The surface this nanobody covers lies on 4198_t:CDS:1, a protein from Acaulospora morrowiae. It comprises an N-terminal helix with both greasy and charged side chains, part of a later helix, and a loop near the end of the chain. All changes in binding here are calculated from structures that are themselves predicted, and nothing is measured.

Target sequence: MEILDTRERLEEATSDEEAKIIQNESEARIERIIKKLSIAFKSKDLSRAKELTVKLQYWYNIRKAAVEWFPGKRAEIQH

Starting nanobody: DVQLQASGGGSVQAGGSLRLSCVASQNISSNNFGGWYRQVPGSQRERVALIYRESTVYAGSVEGRFTISRDNAKNSIYLQMNNLKPEDSAVYYCRASIGRSYWGQGTQVTVSS

Folding the sequences together gives this model.
């Protein structure tokens, strides 16, 4: 499943660049889903619209996690 | 620091069941990422089951037999293992994201034919 695979990759990220790549992937998927959602609403396919809304929520949360990522988040600040 | 305590392993005969538990020392939430992985000596650790919010994914070899679940009130992630096979024998490790990624110490599962 692409969502959980991508979320697992973020958990394994070790640099700002890796996190940024995942952020960009999530943003691209969000854009594509928004376009498909517009089509689903126009055609009154409410079942499809509900499915797409659920996927959008997952990708938005991955984007948020990637934006908030920093080296210490994977390994909390050590004292 | 945060600790994950894995337990519930043991020896069972093929066809048997076990329930693994992973208890975190801090609160977990439905937005956290978690999973179970397993490893036999000399091999790479492999994914068994992942959970993220309400979504789950399973390795093909365990789908239909294993169920991952989460109880946020108990800070726990579980793996219910049914219809166990000898090839399921391994050390099972839990993983959770609680601000950062943590691993449990592992619990041995041994399935006799």
């Amino acid at each position: 499943m692409e969502i959980l695979d991508t979320r697992e990759r973020l958990e394994e990220a070790t640099s700002d660049e890796e996190a940024k790549i995942i952020q960009n992937e999530s943003e691209a998927r969000i854009e594509r889903i928004i376009k498909k959602l517009s089509i689903a609403f126009k055609s009154k396919d409410l079942s499809r619209a509900k499915e797409l809304t659920v996927k959008l929520q997952y990708w938005y949360n991955i984007r948020k996690a990637a934006v908030e990522w920093f080296p210490g988040k994977r390994a909390e600040i050590q004292h | 620091d945060v600790q994950l305590q894995a337990s519930g392993g043991g020896s069972v005969q093929a066809g048997g069941s076990l329930r693994l538990s992973c208890v975190a020392s801090q609160n977990i939430s439905s937005n956290n990422f978690g999973g179970w992985y397993r490893q036999v000596p000399g091999s790479q650790r492999e994914r068994v089951a992942l959970i993220y919010r309400e979504s789950t994914v399973y390795a093909g070899s365990v789908e239909g037999r294993f169920t991952i679940s989460r109880d946020n009130a108990k800070n726990s992630i579980y793996l219910q293992m049914n219809n166990l096979k000898p090839e399921d024998s391994a050390v099972y490790y839990c993983r959770a994201s609680i601000g950062r990624s943590y691993w449990g110490q592992g619990t041995q599962v041994t399935v006799s034919s």

Numbering runs sequentially along each chain rather than by an antibody scheme. At the start, the binder's CDR2 lies against target Ile3, Leu4 and Tyr58, while CDR1 and CDR3 meet target Glu11. Binder Arg47 forms salt bridges with target Asp5 and Glu8, and binder Arg95 with target Glu12. Substitutions are always in the binder, and each trial is compared with the running best, initially this design.

What do Phe33 to Ile, Tyr52 to Ser and Arg53 to Glu do to binding?

Prediction: They weaken it, and no reliable pose emerges. In the running best, Phe33 of CDR1 rests on target Arg7, Glu8 and Glu11, while Tyr52 and Arg53 of CDR2 touch target Tyr58. Removing both rings plausibly costs buried surface.

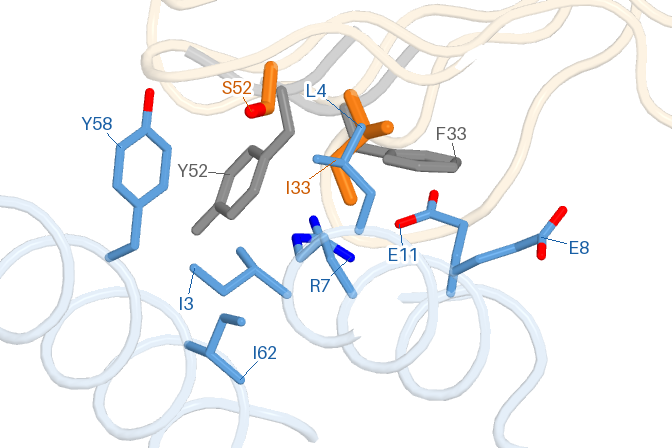
Tyr52 to Ser and Phe33 to Ile on the earlier pose, with old side chains gray, new ones orange and target residues, including Leu4, Glu8 and Tyr58, blue. In every panel, a dashed line is a polar contact in that particular model; a bond that most other predictions lack is treated as absent in the text.

Do Tyr52 to Ser, Ser55 to Glu and Gly99 to Asn leave binding unchanged?

Prediction: No, binding goes down, and the pose is uncertain. Gly99 of CDR3 only grazes target Lys73, but Ser55 of CDR2 hydrogen-bonds to target Tyr58. Both trials so far put serine at 52, which may be too small to cover target Leu4.

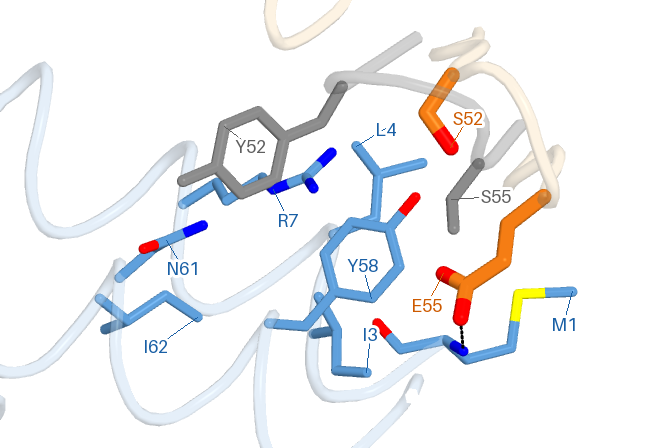
Tyr52 to Ser and Ser55 to Glu beside target Ile3, Leu4 and Tyr58.

Is Arg53 to Tyr favourable or unfavourable for binding?

Prediction: Strongly favourable. Arginine touches only target Tyr58; tyrosine keeps that contact and also packs against and hydrogen-bonds to target Asn61. A rigid ring with a polar tip seems to suit this helix face, even though Ser55 loses its side-chain hydrogen bond. This becomes the running best.

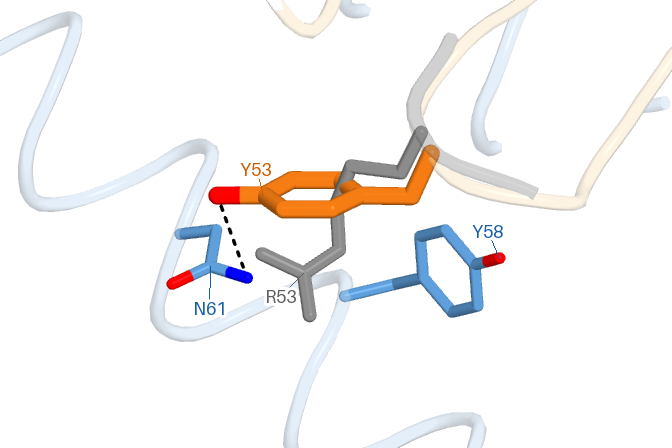
Arg53 to Tyr beside target Tyr58 and Asn61.

What does Ser55 to Leu do to binding?

Prediction: Nothing notable; binding holds steady. Leucine spreads over target Met1, Ile3, Leu4 and Tyr58, but the backbone hydrogen bond to Tyr58 goes, and binder Leu50 leaves target Leu4. Gains and losses may cancel, and the running best stands.

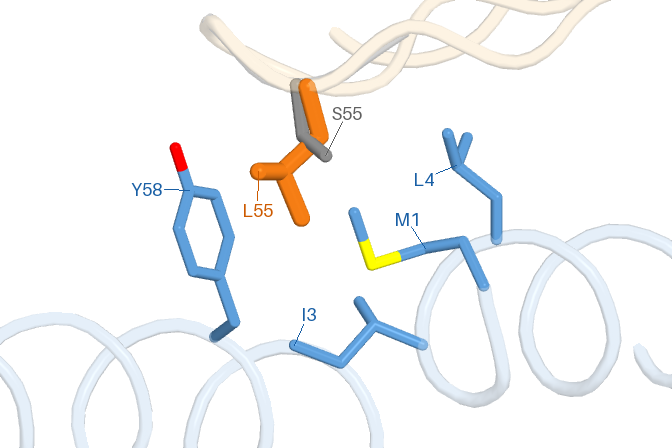
Ser55 to Leu among target Met1, Ile3, Leu4 and Tyr58.

Do Asn31 to His, Ser55 to Leu and Ser101 to Gly leave binding unchanged?

Prediction: Yes, essentially unchanged, so none is kept. Position 31 in CDR1 makes no lasting contact either way, and Leu55 covers the same greasy patch. In CDR3, Gly101 trades serine's hydrogen bond to target Glu11 for one between its backbone and that of target Lys73.

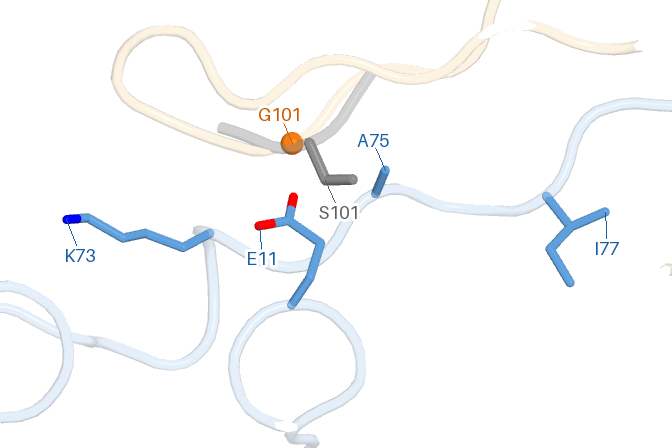
Ser101 to Gly near target Glu11 and Lys73.

Are Leu50 to His, Ser55 to Met and Arg100 to Tyr favourable or unfavourable?

Prediction: Strongly unfavourable. Met55 reaches target Ile3 and Leu4, and Tyr100 extends CDR3's contact from target Lys73 to Phe70 and Arg74. However, His50 in CDR2 abandons target Leu4 and hydrogen-bonds to Glu8, while framework Tyr37 loses Glu8 and Arg47 loses its salt bridge to Asp5. Disturbing that polar network is a plausible cause.

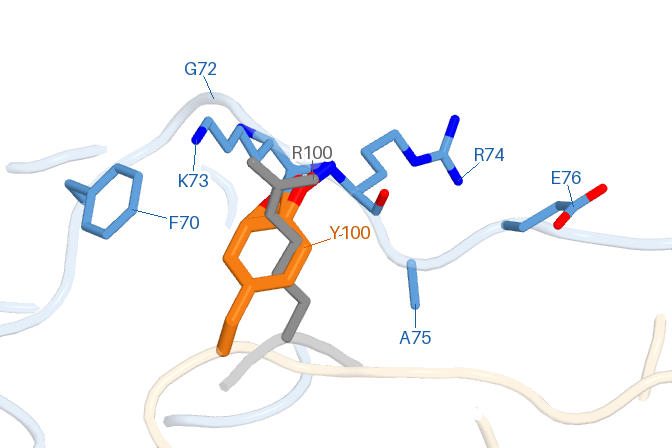
Arg100 to Tyr beside target Phe70, Lys73 and Arg74.

What do Asn31 to His, Tyr52 to Leu and Ser55 to Leu do to binding?

Prediction: They strengthen it, and all are carried forward. Leu52 gives up tyrosine's broad reach, touching just target Leu4 and Asn61, while Leu55 covers Ile3, Leu4 and Tyr58. His31 gains a backbone hydrogen bond to target Asn61, and Tyr53 reaches target Gln57. A smaller hydrophobe at 52 may let its neighbours settle closer, though no trial tests it alone.

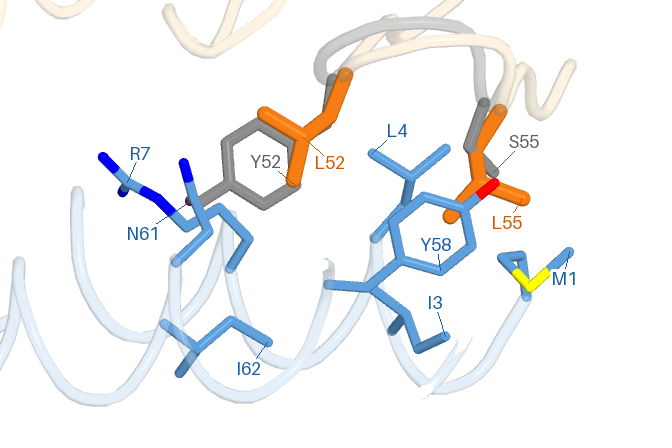
Tyr52 to Leu and Ser55 to Leu near target Ile3, Leu4, Tyr58 and Asn61.

Do Gly34 to Leu, Val57 to Thr and Ser101 to Gly leave binding unchanged?

Prediction: No, binding goes up, giving a new running best. Position 34 in CDR1 has no stable target contact before or after. Thr57 in CDR2 keeps target Leu4 but drops Met1, and Gly101 keeps the backbone bond to target Lys73 while losing Glu11, Arg74 and Ala75. These contacts do not explain the gain.

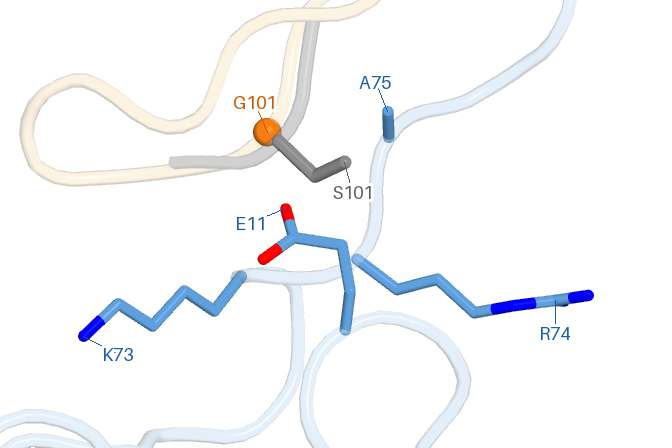
Ser101 to Gly near target Glu11, Lys73, Arg74 and Ala75.

Are Tyr53 to Ser, Glu54 to Ala and Arg95 to Lys favourable or unfavourable?

Prediction: Unfavourable. Ser53 hydrogen-bonds to target Tyr58 but no longer reaches Gln57 or Asn61, and His31 and Leu52 lose Asn61 too. Ala54 holds target Tyr58 only by a backbone bond, and Lys95 lacks arginine's salt bridge to target Glu12. Any of these losses could contribute.

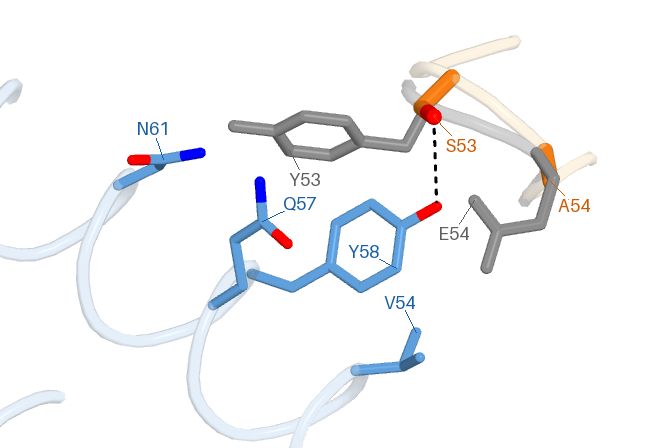
Tyr53 to Ser and Glu54 to Ala beside target Gln57, Tyr58 and Asn61.

What does Tyr53 to Arg do to binding?

Prediction: It weakens it. Arginine touches target Tyr58 and hydrogen-bonds to Gln57, yet target Asn61 loses its contacts with binder positions 31, 52 and 53. This single substitution reverses the third trial's, and together they suggest that tyrosine anchors the binder at Asn61.

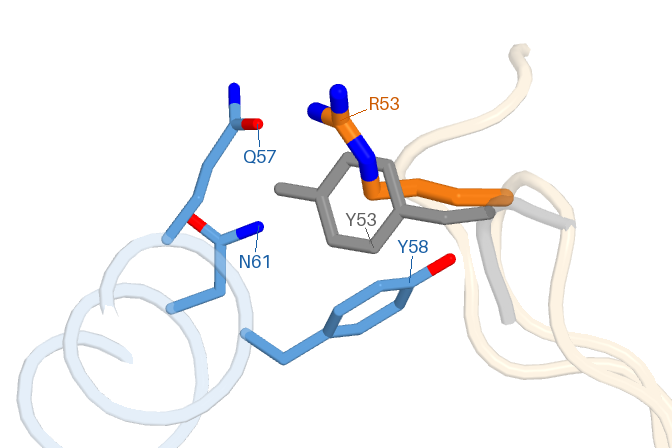
Tyr53 to Arg beside target Gln57, Tyr58 and Asn61.

Do Leu55 to Ser, Thr57 to Leu and Gly101 to Glu leave binding unchanged?

Prediction: No, binding falls sharply, with no dependable pose. Serine removes the leucine covering target Met1, Ile3 and Leu4, position 57 grows beside Leu4, and glutamate adds bulk and charge where glycine meets the backbone of target Lys73. Their effects cannot be separated.

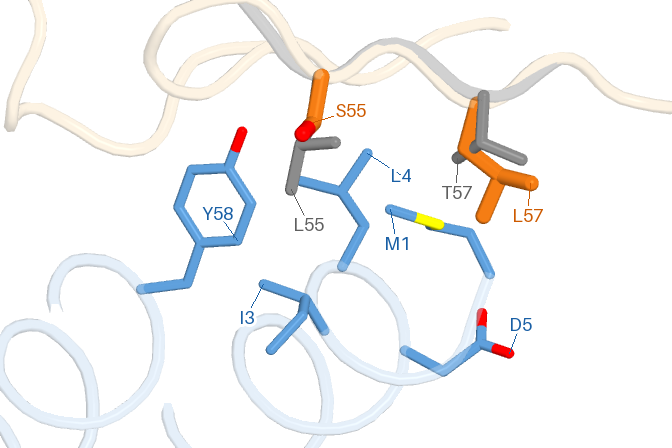
Leu55 to Ser and Thr57 to Leu on the earlier pose, near target Ile3, Leu4 and Tyr58.

Are Phe33 to Trp, Glu54 to Val and Gly101 to Trp favourable or unfavourable?

Prediction: Strongly unfavourable, and the binder finds no clear placement. Tryptophans may crowd Phe33's seat on the first helix and Gly101's close approach to the target loop. Valine also lacks the side chain with which Glu54 hydrogen-bonds to target Tyr58.

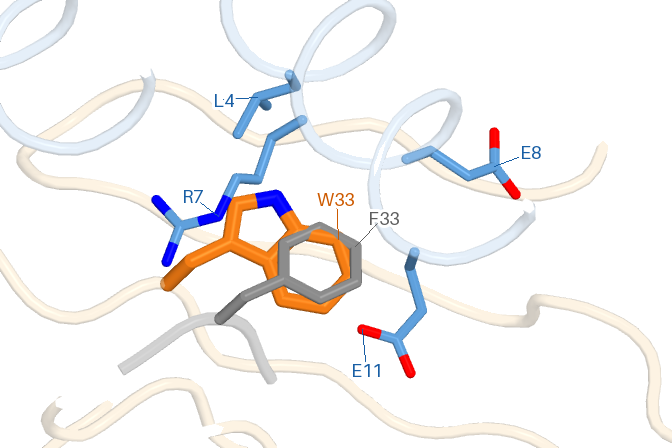
Phe33 to Trp beside target Leu4, Arg7, Glu8 and Glu11.

What does Thr57 to Phe do to binding?

Prediction: It weakens it greatly. Threonine sits against target Leu4, whereas phenylalanine merely brushes Met1 and Leu4, and binder Glu54 stops packing against target Tyr58. The ring is probably too large to tuck in, even beside a hydrophobic patch.

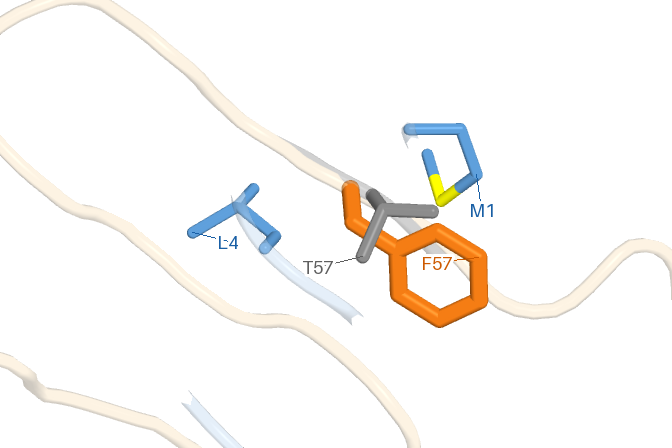
Thr57 to Phe beside target Met1 and Leu4.

Do Leu55 to Arg, Thr57 to Asp and Gly101 to Ala leave binding unchanged?

Prediction: No, binding drops steeply. Arg55 retains target Leu4 and Tyr58 but uncovers Met1 and Ile3. Asp57 still touches Leu4 but lies near target Asp5, where like charges should repel. Ala101 preserves the backbone bond to target Lys73, so the new charges are the likelier cause.

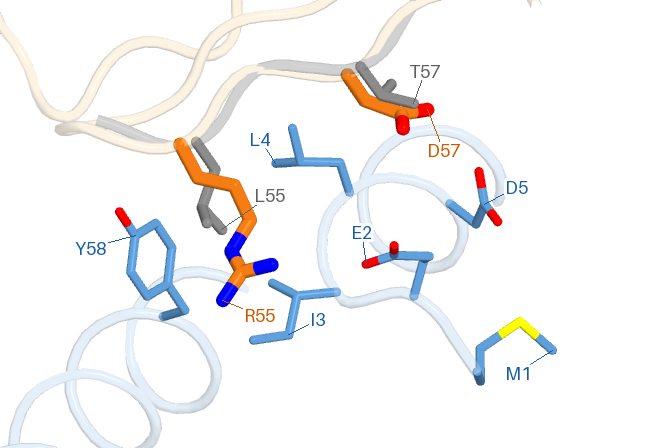
Leu55 to Arg and Thr57 to Asp near target Ile3, Leu4, Asp5 and Tyr58.

Are His31 to Asp, Glu54 to Asp and Arg95 to Leu favourable or unfavourable?

Prediction: Strongly unfavourable, with the pose left in doubt. Leucine cannot form Arg95's salt bridge to target Glu12, and the shorter Asp54 may miss target Tyr58. Asp31 adds negative charge where histidine meets target Asn61, perhaps unwelcome near so acidic a surface.

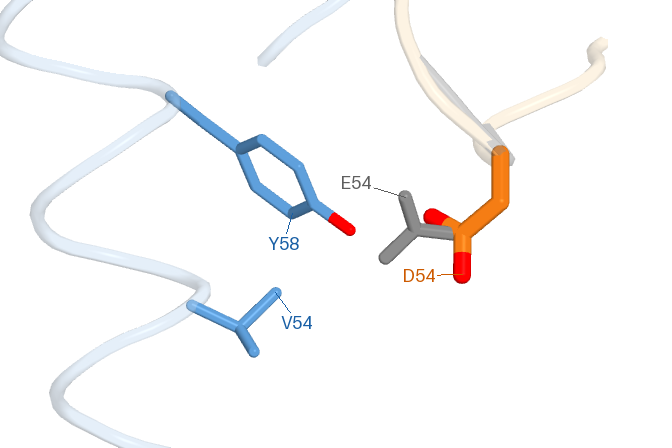
Glu54 to Asp on the earlier pose, beside target Val54 and Tyr58.

What do His31 to Asn, Leu55 to Ser and Gly101 to Ser do to binding?

Prediction: They weaken it greatly. Asn31 keeps the backbone bond to target Asn61, and the serines regain hydrogen bonds to target Tyr58 and Glu11. But position 55 releases target Met1, Ile3 and Leu4, and binder Glu54 loses Tyr58. Leu55 is neutral in the fourth trial, so it may matter only in its new surroundings, with leucine at 52.

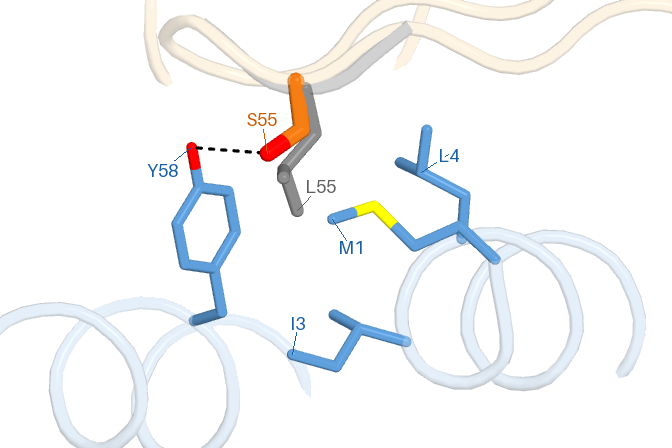
Leu55 to Ser among target Met1, Ile3, Leu4 and Tyr58.

Do Phe33 to Met, Leu52 to Ile and Leu55 to Val leave binding unchanged?

Prediction: No, binding goes far down, and no trustworthy pose remains. Phe33's flat ring on the first helix becomes a flexible chain, and both leucines on target Leu4 become beta-branched. All stay hydrophobic, which suggests that shape matters too.

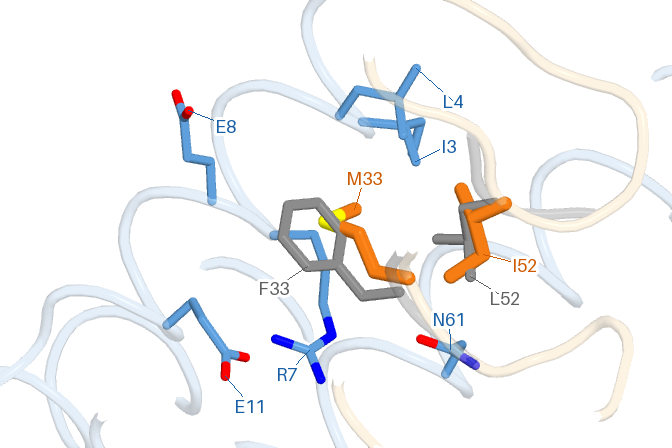
Phe33 to Met and Leu52 to Ile on the earlier pose, near target Leu4, Glu8 and Asn61.

The best design overall comes from the eighth trial and carries His31, Leu34, Leu52, Tyr53, Leu55, Thr57 and Gly101. Its interface is modelled with confidence, and its predicted binding is much stronger than the starting design's.

Final nanobody: DVQLQASGGGSVQAGGSLRLSCVASQNISSHNFLGWYRQVPGSQRERVALILYELTTYAGSVEGRFTISRDNAKNSIYLQMNNLKPEDSAVYYCRASIGRGYWGQGTQVTVSS

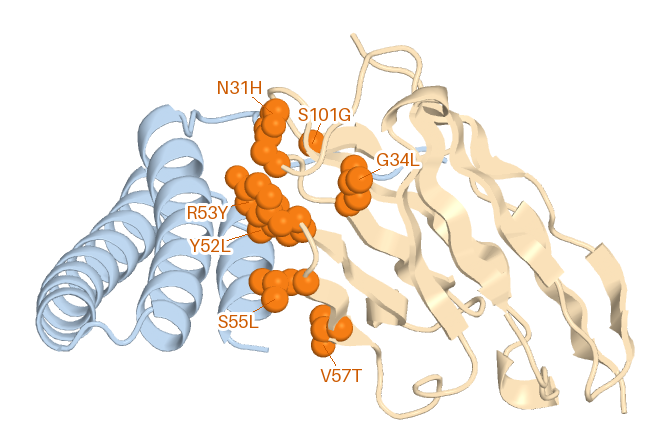
The final complex, target pale blue and binder pale orange, with side chains that differ from the start as orange spheres.

What, then, does this target want? The predictions most clearly favor tyrosine at binder position 53, against target Gln57, Tyr58 and Asn61, and a small, uncharged residue at 57 beside target Leu4. Less directly, since these change only in groups or depend on context, they favor leucines at 50, 52 and 55 around Leu4, Phe33 on the first helix, Glu54 on target Tyr58, and glycine at 101 against the target loop. They also favor keeping binder Tyr37, Arg47 and Arg95 paired with the helix's acidic residues. They disfavor a bulky ring at 57 and, more tentatively, serine at 52, negative charge near target Asp5, and large side chains at 101.